User: The target is AlpA, a DNA-binding transcriptional regulator from Comamonadaceae. The site is crowded with arginines and lysines, with aromatic and aliphatic side chains among them. How does a small protein hold a surface that is both charged and greasy?

Target sequence: MKRKEEAQIKEDQPMPSPTMPRLLTLEQVLELTTISRSTWYRGVKARVYPQAVKISARRRAWREDQIARLVA

Starting 80-residue minibinder: PHITDDQFQRAGDDAYRNLVRRYGRGALNLSFDVIKRELLAVLRRNHPGISKASLKDLIDAYFDPYPSDVMEILREIVNQ

Modelled complex:
């Protein structure tokens, strides 16, 4: 009997990786992209730039891997 | 000449508290234009060296993608 395939997709722990995605603050994103704050949020609204991950009602972050693809 | 995220969020909290003090639970029915005007007033007082136009652009850029978060914060303050 073959093992199940879902043992990997429903776990709460992501796979170990030396390049695990980290989250960047808005200030870190603006520094890396050299984009102004206003232009960044307009691009997020227009879905030109990645959507934020909501940390709390007051705090947003962006996945580093998505930002890296944008500046690559 | 720049506003940090912490400065912006603190100004937001001050503005929200001002609105709740003024309107009580009625603050939950305010338009975003009213909320933005209060935030602008707080930011202009805190940062008189930054132009009104620049502060307004920053407020719009922050609020327009995430309007539900503003309401979440207002509900939090009203219901303390």
């Amino acid at each position: 009997m073959k093992r199940k395939e879902e043992a990997q997709i429903k776990e709460d722990q992501p796979m170990p990786s030396p390049t695990m995605p980290r989250l960047l603050t808005l200030e870190q994103v603006l520094e890396l992209t050299t984009i102004s704050r206003s232009t960044w949020y307009r691009g997020v609204k227009a879905r030109v730039y990645p959507q934020a991950v909501k940390i709390s009602a007051r705090r947003r972050a962006w996945r580093e891997d998505q930002i890296a693809r944008l500046v690559a | 000449p720049h506003i940090t995220d912490d400065q912006f969020q603190r100004a937001g909290d001050d503005a929200y508290r001002n609105l709740v003090r003024r309107y009580g639970r009625g603050a939950l029915n305010l338009s975003f234009d009213v909320i933005k005007r209060e935030l602008l007033a707080v930011l202009r007082r805190n940062h008189p060296g930054i132009s009104k136009a620049s502060l307004k652009d920053l407020i719009d850029a922050y609020f327009d993608p995430y309007p539900s978060d503003v309401m979440e914060i207002l509900r939090e303050i009203v219901n303390q």

Advisor: It has to balance pairing charges, which water competes for, against burying nonpolar surface, which demands a close fit. Every structure and binding effect discussed here is computed, and none is measured.

User: In the first round, what does changing the binder's Asp57 to His, Asp64 to Gln and Asp69 to Asn do to its affinity?

Advisor: The prediction is that it drops. Neither the start nor this variant has a reliable placement on the target, so there are no contacts to compare. Losing three negative charges from helices 4 and 5 may suit a basic surface poorly. The start remains the running best.

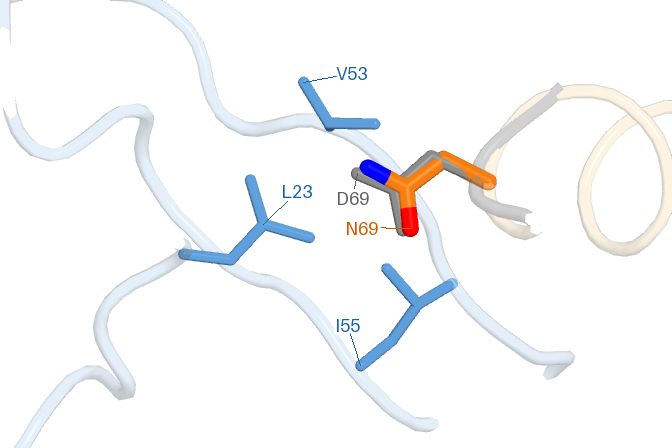
Asp69 to Asn near target Leu23, Val53 and Ile55, with the old binder overlaid on the new pose, the old side chain gray, the new one orange and target residues blue. Only one of the repeated predictions is pictured each time, with dashes for its possible hydrogen bonds; some don't hold up in repeat predictions, and the text doesn't count them.

User: Would Tyr66 to His, Ile73 to Ala and Glu76 to Arg tighten or loosen the grip?

Advisor: Loosen it, by prediction. Together they shrink a loop aromatic, trim a nonpolar side chain in helix 5 and reverse a charge in that helix. The binder's position stays uncertain, and no single replacement can be blamed.

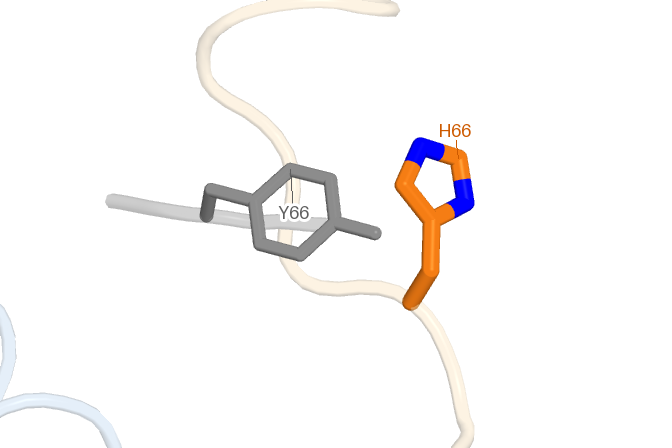
Tyr66 to His, with no target residue close enough to be drawn.

User: What do Ile3 to Tyr, Asp5 to Tyr and Glu76 to Tyr do to binding?

Advisor: They are expected to weaken it. Large rings enter the N-terminal loop, helix 1 and helix 5 at the cost of two acids. Tyrosine can bury plenty of surface, but no definite interface emerges here.

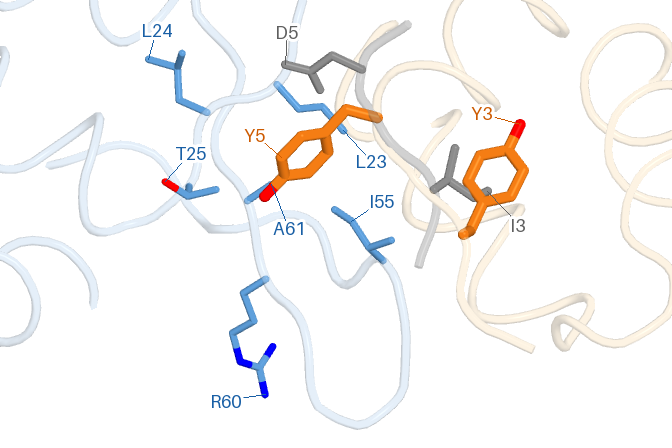
Asp5 to Tyr and Ile3 to Tyr, with target residues including Leu23, Leu24, Thr25 and Arg60.

User: What does Gln9 to Met do to affinity?

Advisor: Nothing meaningful; predicted affinity holds steady. A polar amide in helix 1 becomes a flexible nonpolar chain of similar length, and the docking remains unresolved. The running best keeps Gln9.

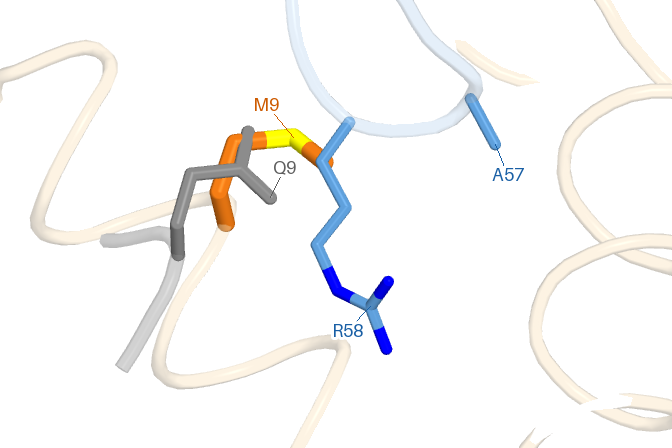
Gln9 to Met, with target Ala57 and Arg58.

User: Would Asp13 to Met make the grip tighter or looser?

Advisor: Looser, in the model. This helix 1 replacement trades a carboxylate for a nonpolar chain. The lost charge may matter, though neither version settles on the target clearly enough to show a partner.

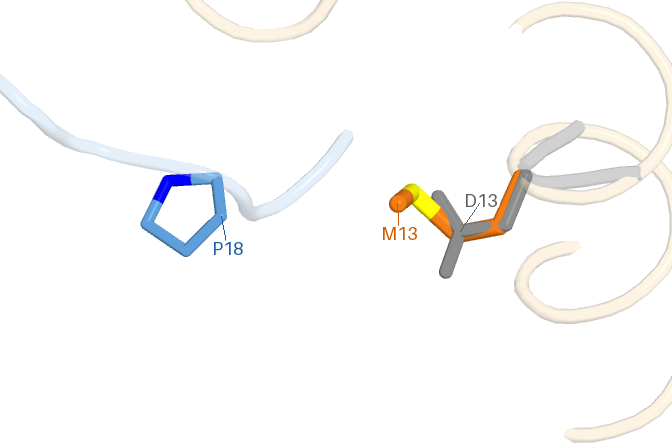
Asp13 to Met, with target Pro18.

User: How does Glu72 to Gln affect binding?

Advisor: It weakens predicted binding. Glutamine keeps roughly the shape of this helix 5 glutamate without its charge, which suggests the charge is useful. There are no dependable contacts to confirm that.

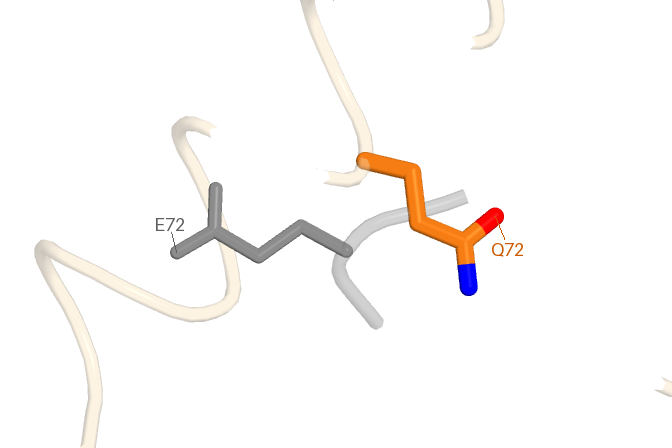
Glu72 to Gln, with no target residue near enough to show.

User: What happens to affinity with Asp69 to Ile?

Advisor: Computed affinity falls. A branched hydrocarbon replaces an acid in helix 5, and the placement is still ambiguous. This position also lost its charge in the first round, so an acid may be preferred.

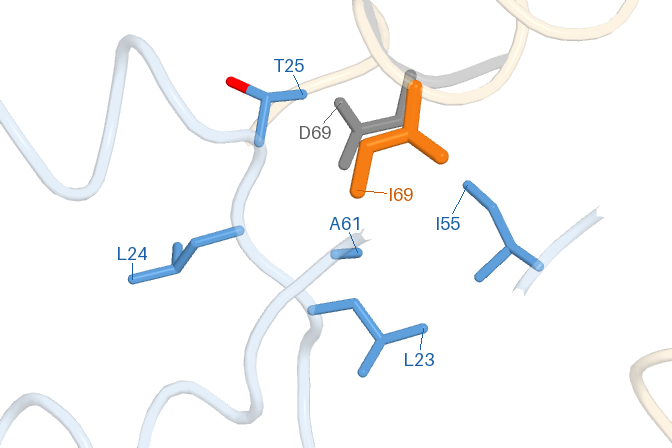
Asp69 to Ile, with target residues including Leu23, Leu24 and Ile55.

User: Would Glu72 to Lys tighten or loosen the hold?

Advisor: The model has it loosening, again without a trustworthy arrangement of the two proteins. Neutralizing and reversing this charge both fare worse, so the simplest inference is that the binder benefits from a negative charge here.

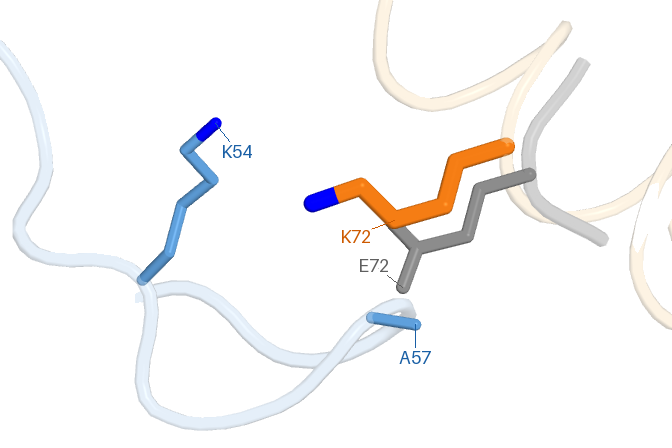
Glu72 to Lys, with target Lys54 and Ala57.

User: What do Gln9 to Pro, Ala61 to Ile and Ile73 to Gln do to binding?

Advisor: They weaken it, according to the prediction. Proline could disturb helix 1, isoleucine adds bulk to helix 4, and glutamine makes a nonpolar spot on helix 5 polar. With no settled interface, these possibilities can't be separated. The start is still the running best.

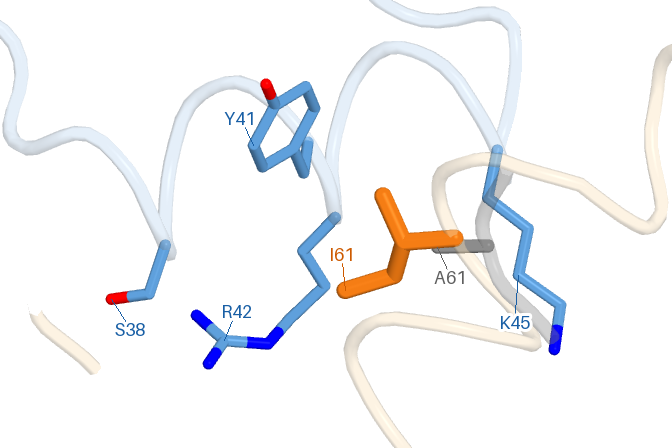
Ala61 to Ile, with target Ser38, Tyr41, Arg42 and Lys45.

User: What does Asn18 to Glu do to affinity for the target?

Advisor: It raises predicted affinity, and the binder now takes up a well-defined position. Yet Glu18, in helix 1, makes no lasting contact with the target, so contacts don't explain the gain. The added negative charge may attract the basic surface from a distance, or glutamate may stabilize the helix. Glu18 is carried forward into the new running best.

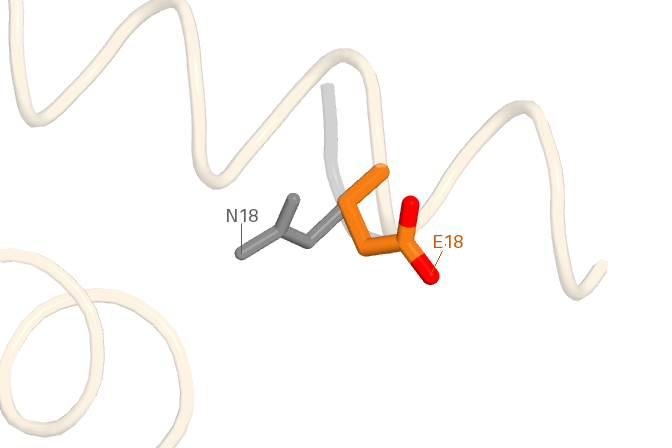
Asn18 to Glu, with no target residue within drawing range.

User: Would Asp64 to Ala tighten or loosen the grip?

Advisor: Loosen it greatly, the prediction says. The binder's Asp64, in helix 4, only grazes the target's Lys45, yet with alanine the defined placement is gone. So light a contact hardly accounts for that, though attraction between opposite charges can reach beyond direct touch.

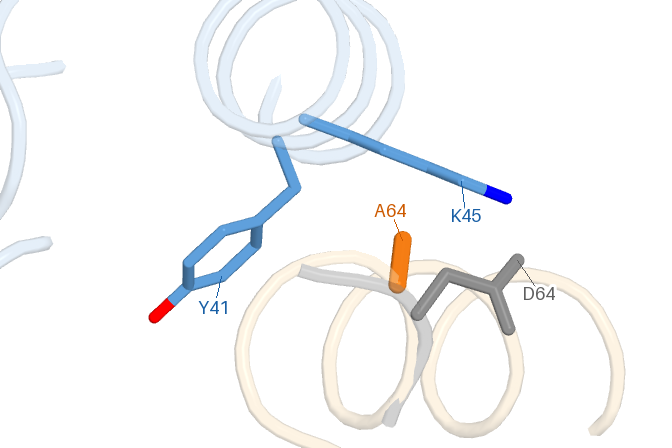
Asp64 to Ala, overlaid on the earlier design's pose, with target Tyr41 and Lys45.

User: What do Asp13 to Ser, Leu58 to Phe and Tyr62 to His do to binding?

Advisor: They sharply weaken predicted binding. In the running best, Asp13 lies against the target's Arg58 and forms a salt bridge with it. On the binder's helix 4, Leu58 rests on target Arg37, while Tyr62 brushes target Leu26, Arg37 and Tyr41. The variant has no reliable docking. Serine cannot form that salt bridge, and the new rings may fit badly, but their shares of the loss are unknown.

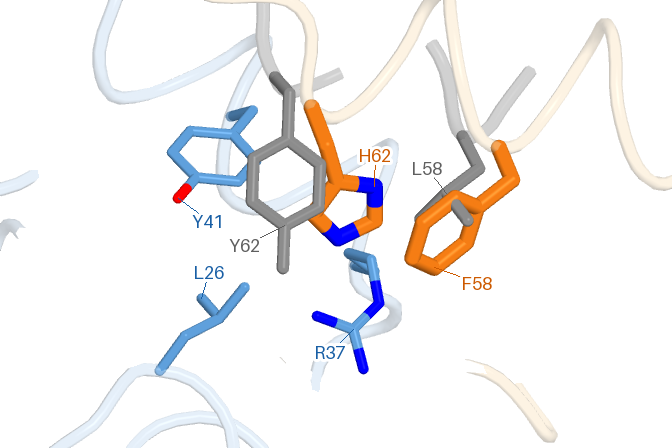
Tyr62 to His and Leu58 to Phe, with target Leu26, Arg37 and Tyr41.

User: How does Pro65 to Phe change affinity?

Advisor: It goes up, as modelled. The binder's Pro65, in helix 4, sits against target Tyr41 and Lys45. Phenylalanine keeps Tyr41, leaves Lys45 and reaches Val44, Arg60 and Trp62. The larger ring probably helps by covering a nonpolar patch that proline cannot span.

Other contacts shift too. The binder's Asp57 gains a backbone hydrogen bond with target Arg42, its Leu58 meets Tyr41, and its Ala61 meets Arg42. Its Asp5 no longer sits near the similarly charged target Glu27. In exchange, the binder's Tyr66 loses its contact with target Val44 and its hydrogen bond to the Ala52 backbone. Phe65 joins Glu18 in the running best.

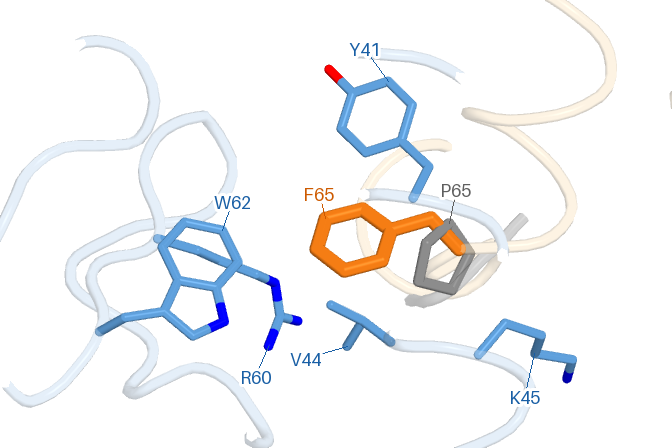
Pro65 to Phe, with target Tyr41, Val44, Lys45, Arg60 and Trp62.

User: Would Asp13 to Glu, Asp64 to Asn and Asp69 to Ser tighten or loosen the hold?

Advisor: They are predicted to loosen it a great deal. Beforehand, the binder's Asp13 pairs with target Arg58, Asp64 lightly touches Lys45, and Asp69 forms salt bridges with both Lys54 and Arg60. Afterwards the binder's location is uncertain. Two charges vanish and the third moves outward by one carbon. Any of these could contribute, though the result fits the earlier losses on replacing each aspartate.

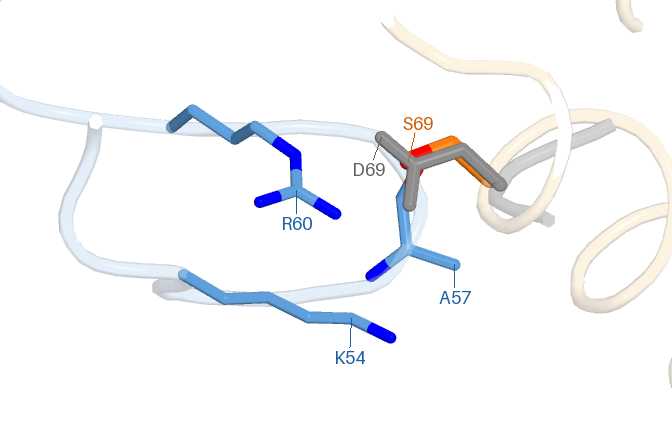
Asp69 to Ser, with target Lys54, Ala57 and Arg60.

User: What does Gly12 to Leu do to binding?

Advisor: It weakens computed binding severely, and the binder no longer docks convincingly. Gly12, in helix 1, has no persistent contact with the target, so no lost interaction explains this. Perhaps leucine crowds the binder's own fold.

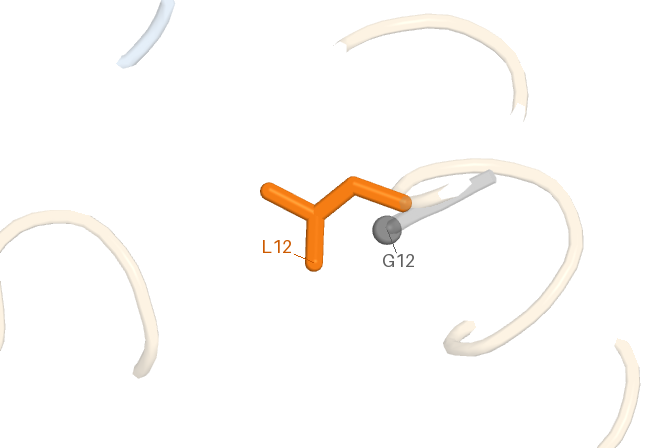
Gly12 to Leu, with no target residue close enough to appear.

User: What do Ile3 to Leu, Asp5 to Glu and Gln9 to Met do to affinity?

Advisor: They raise predicted affinity by a large margin. In the binder's N-terminal loop, Leu3 keeps the backbone hydrogen bond that isoleucine makes with target Arg37. In helix 1, Glu5 preserves aspartate's contact with target Leu26 and its backbone hydrogen bond with Glu27, but switches its salt bridge from Arg37 to Arg59. Met9 only skims target Arg58, where glutamine lies more fully against it. Farther away, the binder's Tyr66 regains target Val44 and the hydrogen bond to the Ala52 backbone, and also nestles against Ala52.

Glutamate's longer reach may help, but nothing isolates it. Gln9 to Met alone makes no difference in the starting design, which need not hold in this setting. All three are carried forward.

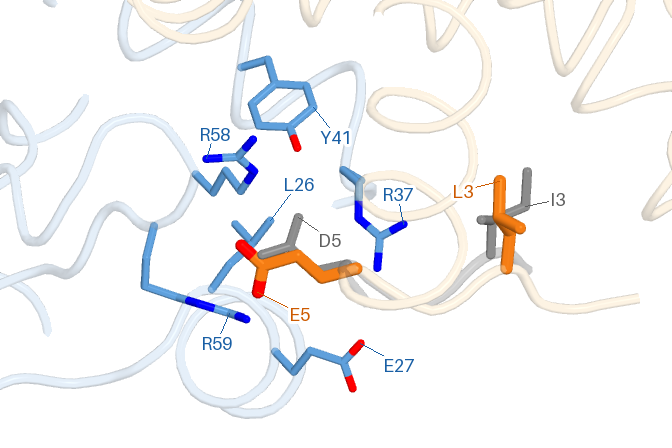
Asp5 to Glu and Ile3 to Leu, with target Leu26, Glu27, Arg37, Tyr41, Arg58 and Arg59.

User: Which design is best overall?

Advisor: That one, which carries Leu3, Glu5, Met9, Glu18 and Phe65. It is predicted to bind far better than the start, with a confidently modelled interface.

Final sequence: PHLTEDQFMRAGDDAYRELVRRYGRGALNLSFDVIKRELLAVLRRNHPGISKASLKDLIDAYFDFYPSDVMEILREIVNQ

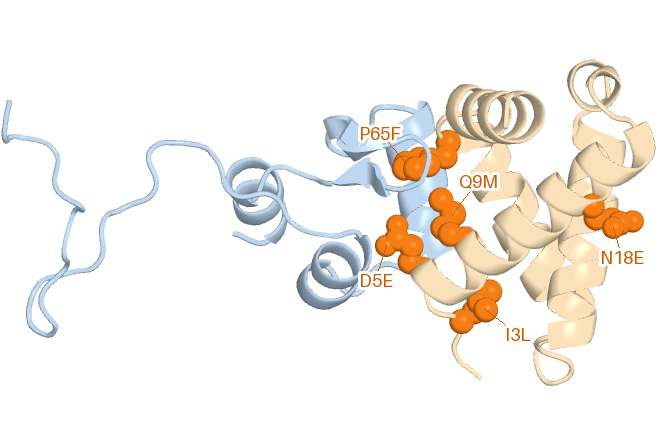
The whole final complex, with the target pale blue, the binder pale orange and side chains that differ from the start as orange spheres.

User: So what does this target want from a binder?

Advisor: The predictions favor a nonpolar center ringed by acids. At the center, a large ring at binder position 65 covers target Tyr41, Val44, Arg60 and Trp62. The binder's Leu58, small Ala61 and Tyr62 gather around Tyr41, while its Tyr66 touches Val44, Ala52 and Arg60 and hydrogen bonds to Gln51 and the Ala52 backbone. Its Ile73 lies against target Ala57 and Arg58. Of these, only Phe65 is supported by a single replacement.

Around the rim, the binder's Glu5 and Asp6 pair with target Arg59, Asp13 and Glu76 with Arg58, Asp57 with Arg42, Asp69 with Arg60, and Glu72 with Lys54. Backbone hydrogen bonds link binder positions 3, 5, 57 and 64 to target Arg37, Glu27, Arg42 and Lys45, respectively.

The predictions also favor glutamate at binder position 18, although it makes no steady contact. They argue against bulk at Gly12, against removing the acids at 13, 64, 69 or 72, and against a positive charge at 72.